Q: What is the target, and where does the binder sit?

A: It is L-rhamnose mutarotase from Leifsonia poae, possibly just one domain of it. The binder, a nanobody, is modelled against a site formed by helices, strands and loops. Nothing here has been tested in an assay, so all structures and binding effects are a model's predictions.

Q: These are the sequences, each numbered sequentially along its chain.

Target: MLLPMSADAQTRRVAFQLRVKPDRLDEYLDRHTAVWPEFLAEMEAAGVRNYSIFSRGDGVLFGYYECDDPAASQAQLTATDVDARWQAEMEEFFDRSQAGVEGFTDLVEVFNLDAQLSRARAEGFTG

Starting nanobody: EVQLQESGGGLVQAGGSLRLSCAASGSSFRSLMAGWYRQAPGKQREVVAVIEGTVDTYYVDSVKGRFTISRDNAKNTVYLQMNSLKPEDTAVYYCNVQGPILFSFDEWGKGTLVTVSS

Predicted starting complex, target first:
Amino acid sequence: MLLPMSADAQTRRVAFQLRVKPDRLDEYLDRHTAVWPEFLAEMEAAGVRNYSIFSRGDGVLFGYYECDDPAASQAQLTATDVDARWQAEMEEFFDRSQAGVEGFTDLVEVFNLDAQLSRARAEGFTG
Amino acid sequence: EVQLQESGGGLVQAGGSLRLSCAASGSSFRSLMAGWYRQAPGKQREVVAVIEGTVDTYYVDSVKGRFTISRDNAKNTVYLQMNSLKPEDTAVYYCNVQGPILFSFDEWGKGTLVTVSS
Repeated sequence: MLLPMSADAQTRRVAFQLRVKPDRLDEYLDRHTAVWPEFLAEMEAAGVRNYSIFSRGDGVLFGYYECDDPAASQAQLTATDVDARWQAEMEEFFDRSQAGVEGFTDLVEVFNLDAQLSRARAEGFTG
Repeated sequence: EVQLQESGGGLVQAGGSLRLSCAASGSSFRSLMAGWYRQAPGKQREVVAVIEGTVDTYYVDSVKGRFTISRDNAKNTVYLQMNSLKPEDTAVYYCNVQGPILFSFDEWGKGTLVTVSS
């Protein structure tokens, strides 16, 4: 708190794990090759940046995005019609009666290169 | 299946307080974004408060400083502490849980009525 925080210090990094029905994985991935432009625009307007989803190939996926205020971004998106329409189309890919479908797992950040370099340089590291 | 049940609504005089509770069953509640929304007669549903994890919160401007959202992951429960209530807070309050943006689907409770009298 003694030094000015950089713009990167305000960025929140959100990572999570989730599972879709394994026999529906290829269809789920295909639906994400061309997400509706209206929804893309709403995500950008809500401050979501660098959103990627990675497939492990067995129905487990990992997501990562950046924003300044995750709760505010989610609240803004939840208010849109396009989010409601997207959720209605995605419901079939999840088994809501099983722990794997209901078990969205937030992942804890344990390392970020830029954050550690910035802190080290602010504290006197010269490389 | 995830089921959400709200409680704690009722009639209260302006200036008073209520605490709403939303109990979730059958899910990994701690891994979800949870929130409270409200709908007054003849109006659209609006966000009141959202919590991600235990510390990342958002409030609509009209309730900042008066309402506090919190959660107890051991009990799979989210709370809304409502202080300094005003007649314009009168609405049906709904709890909601959601997964991550883009990938998610949501569950809504059936609602609990809050009436704030002058």

What does Arg30Lys, in CDR1, do?

A: Computed binding stays about level. Neither side chain holds a steady contact with the target, so the parent sequence, meaning the best design so far, keeps arginine.

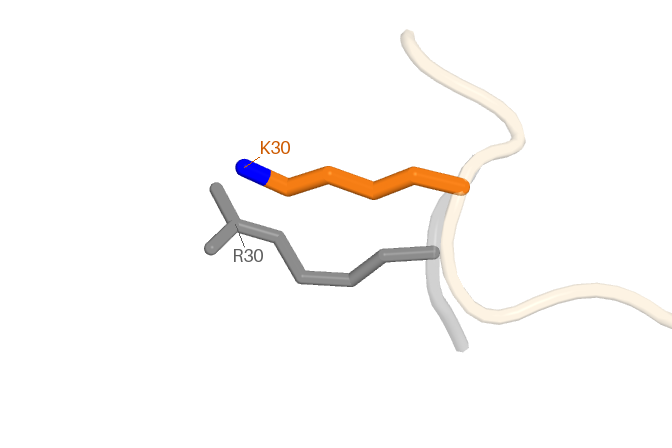
Arg30Lys, with the old side chain gray and the new one orange; target residues, blue in these close-ups, are too distant to be drawn here. In every panel, a dashed line is a polar contact in that particular model; the text counts only contacts that most of the models share.

Q: And Tyr58Thr, in CDR2?

A: This design is predicted to bind far worse. The tyrosine lies against the target's helical Ala71, Ala72 and Ala75, and with threonine the complex cannot be placed reliably. Small alanines probably offer a shallow surface that a broad ring covers and a short side chain cannot. Tyrosine stays.

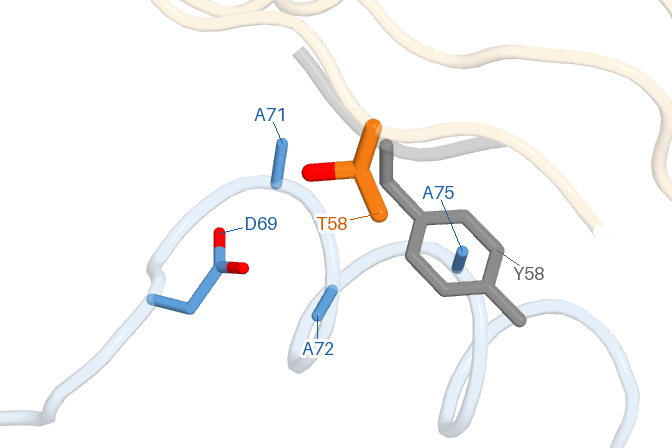
Tyr58Thr laid onto the parent's pose, with target Asp69, Ala71, Ala72 and Ala75.

Q: What about Ser104Gly, in CDR3?

A: It comes out ahead in the prediction and becomes the parent sequence. Serine only grazes target Gln87 and Met90, and glycine's contacts are also light. Its neighbors gain, however: binder Leu102 and Phe103 form backbone hydrogen bonds to target His32 and Tyr28, although binder Glu1 loses one to Arg96. Glycine may let the loop settle more closely.

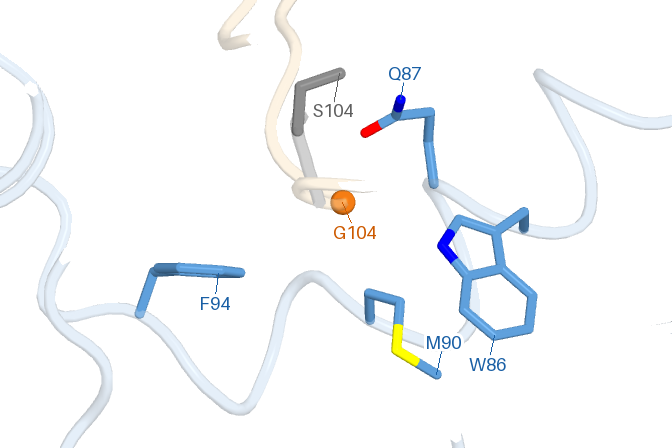
Ser104Gly, with target Trp86, Gln87, Met90 and Phe94.

Q: What happens with Gly104Leu?

A: Computed binding goes down. Leucine reaches the target's Phe104 and adds a backbone hydrogen bond to Gln87, but the bonds to His32 and Tyr28 disappear. As with serine, a side chain here seems to hinder the loop's fit. Glycine is retained.

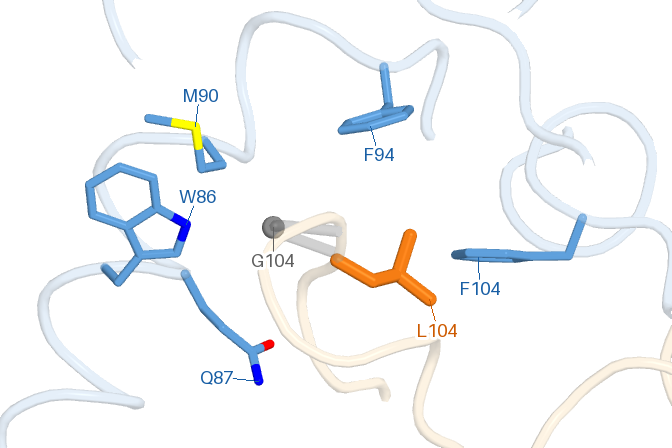
Gly104Leu, with target Trp86, Gln87, Met90, Phe94 and Phe104.

Q: How does Phe103Trp fare, next door?

A: The calculation rates it much like the parent. Both rings touch target Leu18 and Phe94, and the backbone bond to Tyr28 persists. Tryptophan also reaches target Phe104 without evident benefit, and is not carried forward.

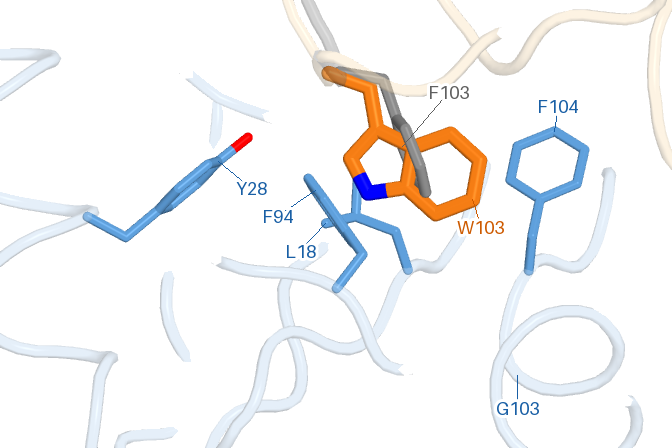
Phe103Trp, with target Leu18, Tyr28, Phe94, Gly103 and Phe104.

Q: And Gly99Ser, earlier in CDR3?

A: The calculation disfavors it, so glycine remains. Either residue makes a backbone hydrogen bond to target Gln74, and only a distant contact, binder Glu1 against Arg96, is lost. The contacts leave this drop unexplained.

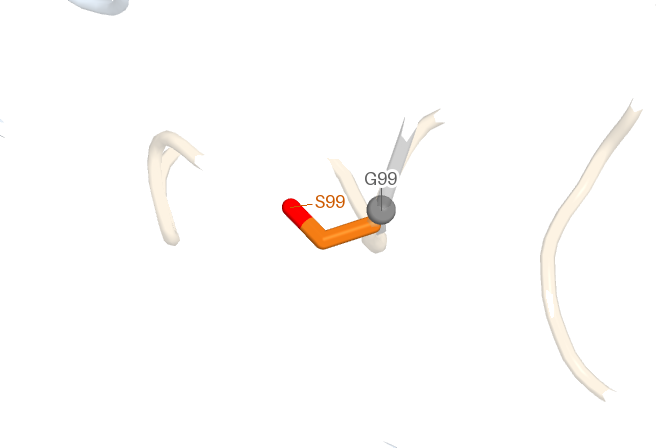
Gly99Ser, with no target residue near enough to be drawn.

Q: What does Glu52Met do in CDR2?

A: Computed binding goes up, and the mutation joins Gly104 in the parent sequence. Glutamate sits near the target's Asp106, pairing two negative charges, whereas methionine is neutral and rests against target Pro70 and Ala71. Relief of repulsion and new nonpolar contact could both contribute.

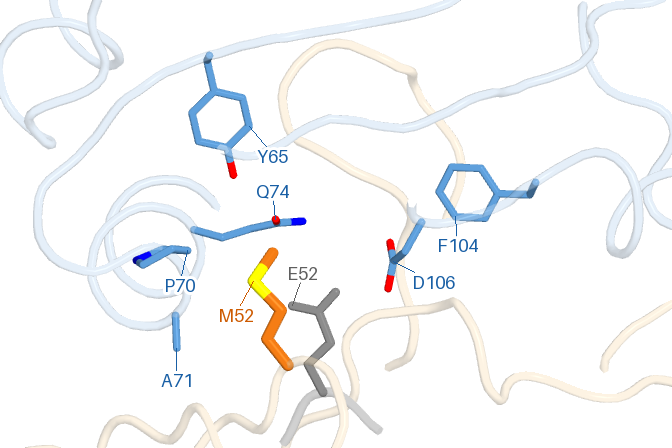
Glu52Met, with target Tyr65, Pro70, Ala71, Gln74, Phe104 and Asp106.

Q: How about Ser31Asn, in CDR1?

A: The prediction hardly moves. Serine brushes the target's Phe104, Thr105 and Asp106, while asparagine sits more firmly against Phe104. That contact appears to matter little, and serine stays.

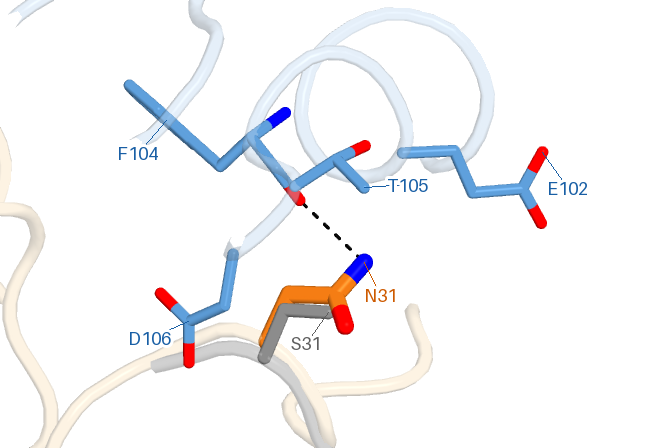
Ser31Asn, with target Glu102, Phe104, Thr105 and Asp106.

Q: What comes of Phe105Arg, in CDR3?

A: It falls behind in the prediction and is dropped. Phenylalanine nestles against target Phe94, Arg96 and Val101, whereas arginine keeps only the backbone bond to Gln87. Binder Phe103 also loses its bond to Tyr28, and binder Asp106 ends up near the like-charged target Asp83. A charged chain is probably a poor substitute for a ring on this largely nonpolar patch.

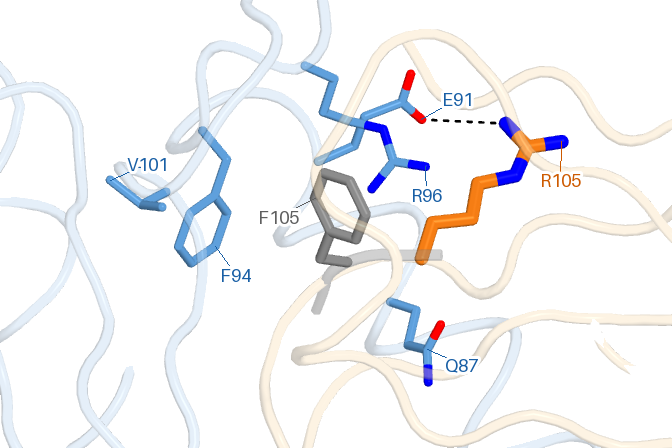
Phe105Arg, with target Gln87, Glu91, Phe94, Arg96 and Val101.

Q: And the binder's Gln98Met, in the same loop?

A: Predicted binding is about the same, and the parent is unchanged. Glutamine hydrogen-bonds to target Gln74 and Thr78, while methionine simply leans on Gln74. Exposed hydrogen bonds compete with water, which may be why losing them costs so little.

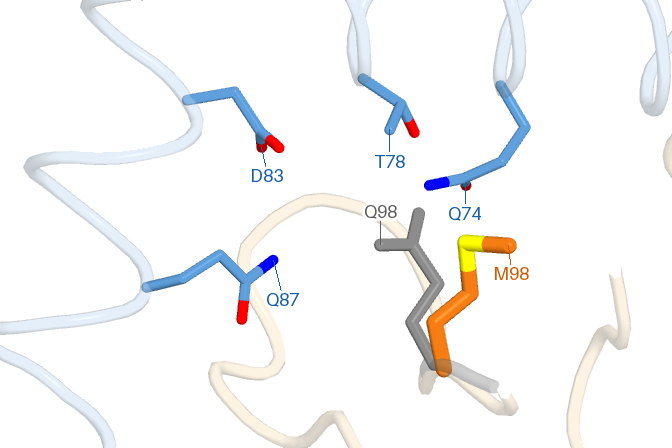
Gln98Met, with target Gln74, Thr78, Asp83 and Gln87.

Q: What about Ser31Ala?

A: It is neither favored nor disfavored. Alanine, like asparagine, replaces serine's glancing contacts with packing against target Phe104. The hydroxyl seems dispensable, but the mutation is not adopted.

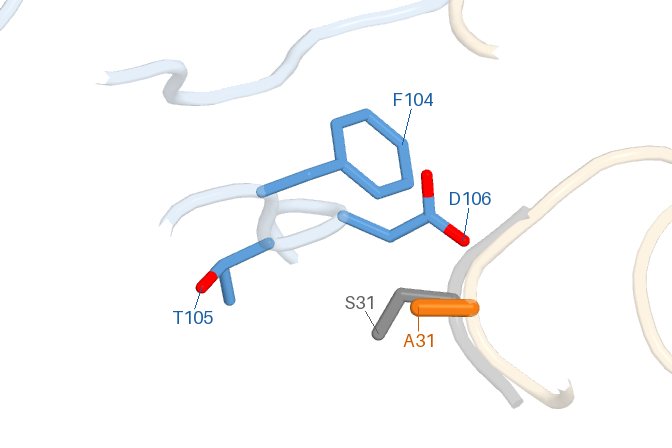
Ser31Ala, with target Phe104, Thr105 and Asp106.

Q: How does the neighboring Leu32Val do?

A: It comes out roughly even, so leucine is kept. The shorter valine gives up leucine's contact with target Phe104 and only skims target Asp106, suggesting that this CDR1 contact carries little weight.

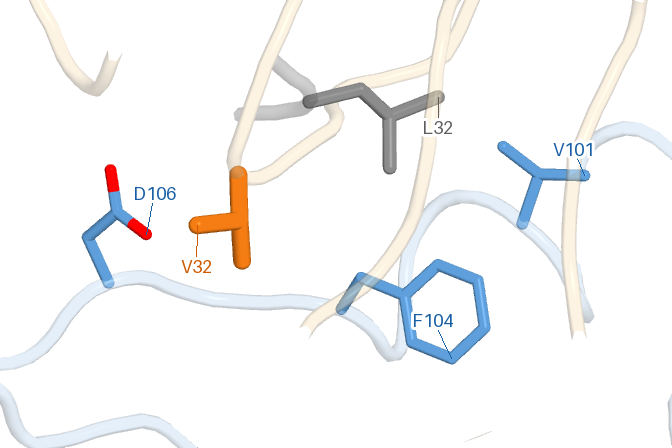
Leu32Val, with target Val101, Phe104 and Asp106.

Q: What does Gly99Met do?

A: Computed binding is essentially unchanged, and glycine stays. Methionine preserves the bond to target Gln74 and reaches Val101, while binder Phe105 and Asp106 lose backbone bonds to Gln87 and Arg96. Gains and losses may cancel. Since methionine is tolerated, size alone cannot explain the drop with serine.

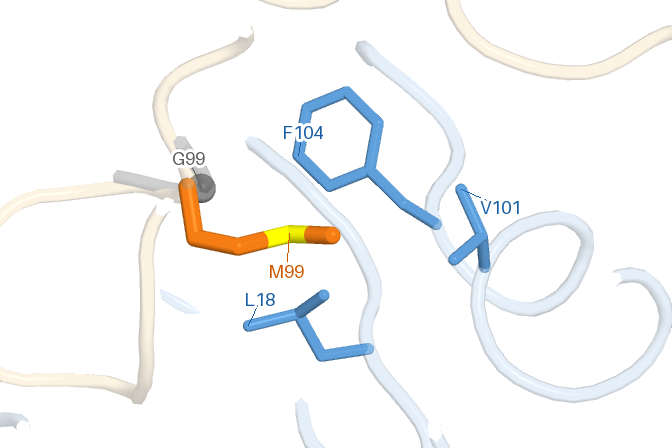
Gly99Met, with target Leu18, Val101 and Phe104.

Q: And Phe103Ser?

A: The calculation favors it, and it enters the parent sequence. In the preceding parent, the ring touches target Phe16, Leu18 and Ile53; serine loses all that and keeps just the backbone bond to Tyr28. The contacts do not explain the gain. With tryptophan also no better than phenylalanine, a ring's packing here may come at a cost to the loop's fit.

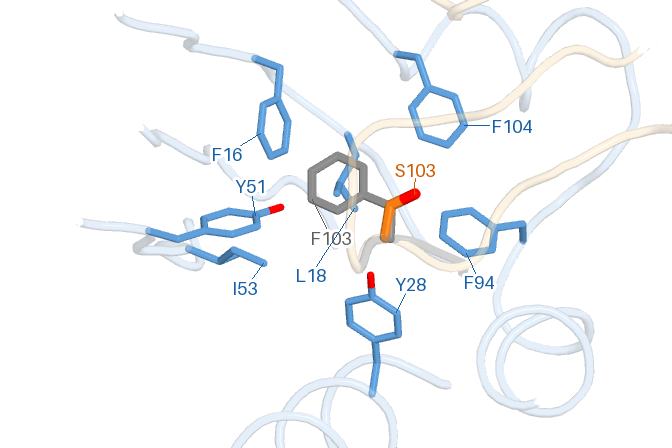
Phe103Ser, with target Phe16, Leu18, Tyr28, Tyr51, Ile53, Phe94 and Phe104.

Q: What about the binder's Gln98Glu?

A: It draws about level in the prediction and is not taken up. Glutamate keeps the hydrogen bonds to target Gln74 and Thr78 but puts a negative charge near Asp83, and binder Ser31 loses a bond to the backbone of target Asp106. Together with methionine, this suggests a tolerant position.

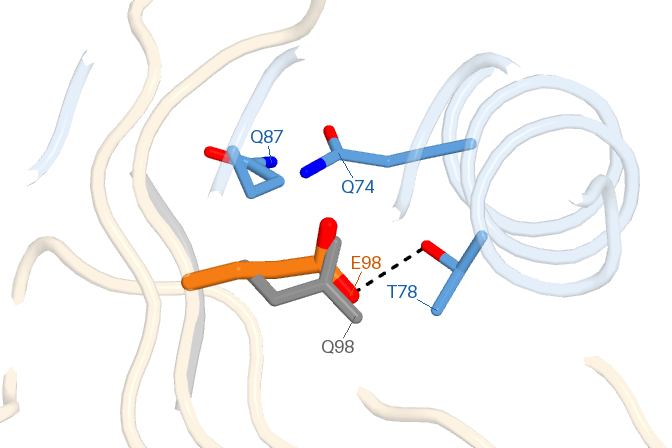
Gln98Glu, with target Gln74, Thr78 and Gln87.

Q: Which design is best overall?

A: The one combining Glu52Met, Phe103Ser and Ser104Gly. It is predicted to bind far better than the start, with a confidently modelled interface.

Its sequence: EVQLQESGGGLVQAGGSLRLSCAASGSSFRSLMAGWYRQAPGKQREVVAVIMGTVDTYYVDSVKGRFTISRDNAKNTVYLQMNSLKPEDTAVYYCNVQGPILSGFDEWGKGTLVTVSS

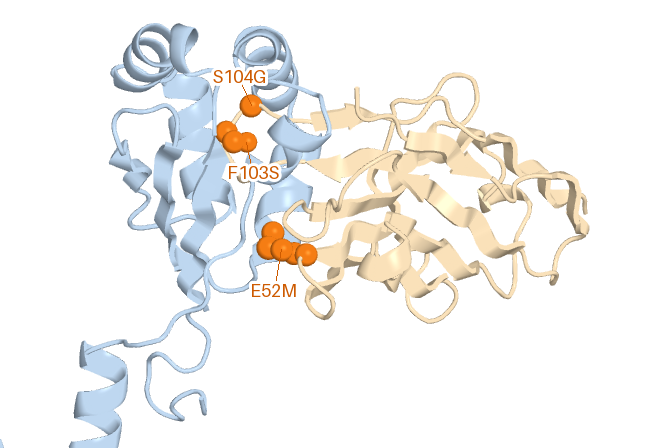
The whole final complex, with the target pale blue, the binder pale orange and the side chains that differ from the start as orange spheres.

Q: What does this target want from a binder?

A: The predictions favor a CDR3 that combines nonpolar packing with backbone hydrogen bonds. Binder Pro100, Ile101 and Leu102 pack against target residues including Phe16, Phe39, Met43, Tyr51 and Trp86, though these binder positions are never varied. Neither are Asp56 and Glu107, which form salt bridges to target Arg12 and Arg96.

Among the mutated binder positions, the calculation prefers an aromatic ring at 58 over the alanine patch, another at 105 against target Phe94 and Val101, and neutral methionine at 52. It favors small residues at 103 and 104, serine and glycine respectively, with the loop's backbone bonded to target His32 and Tyr28. Positions 30, 31, 32 and 98 tolerate the substitutions tried. It disfavors threonine at 58, arginine at 105, serine at 99, serine or leucine at 104, and glutamate at 52, beside the target's Asp106.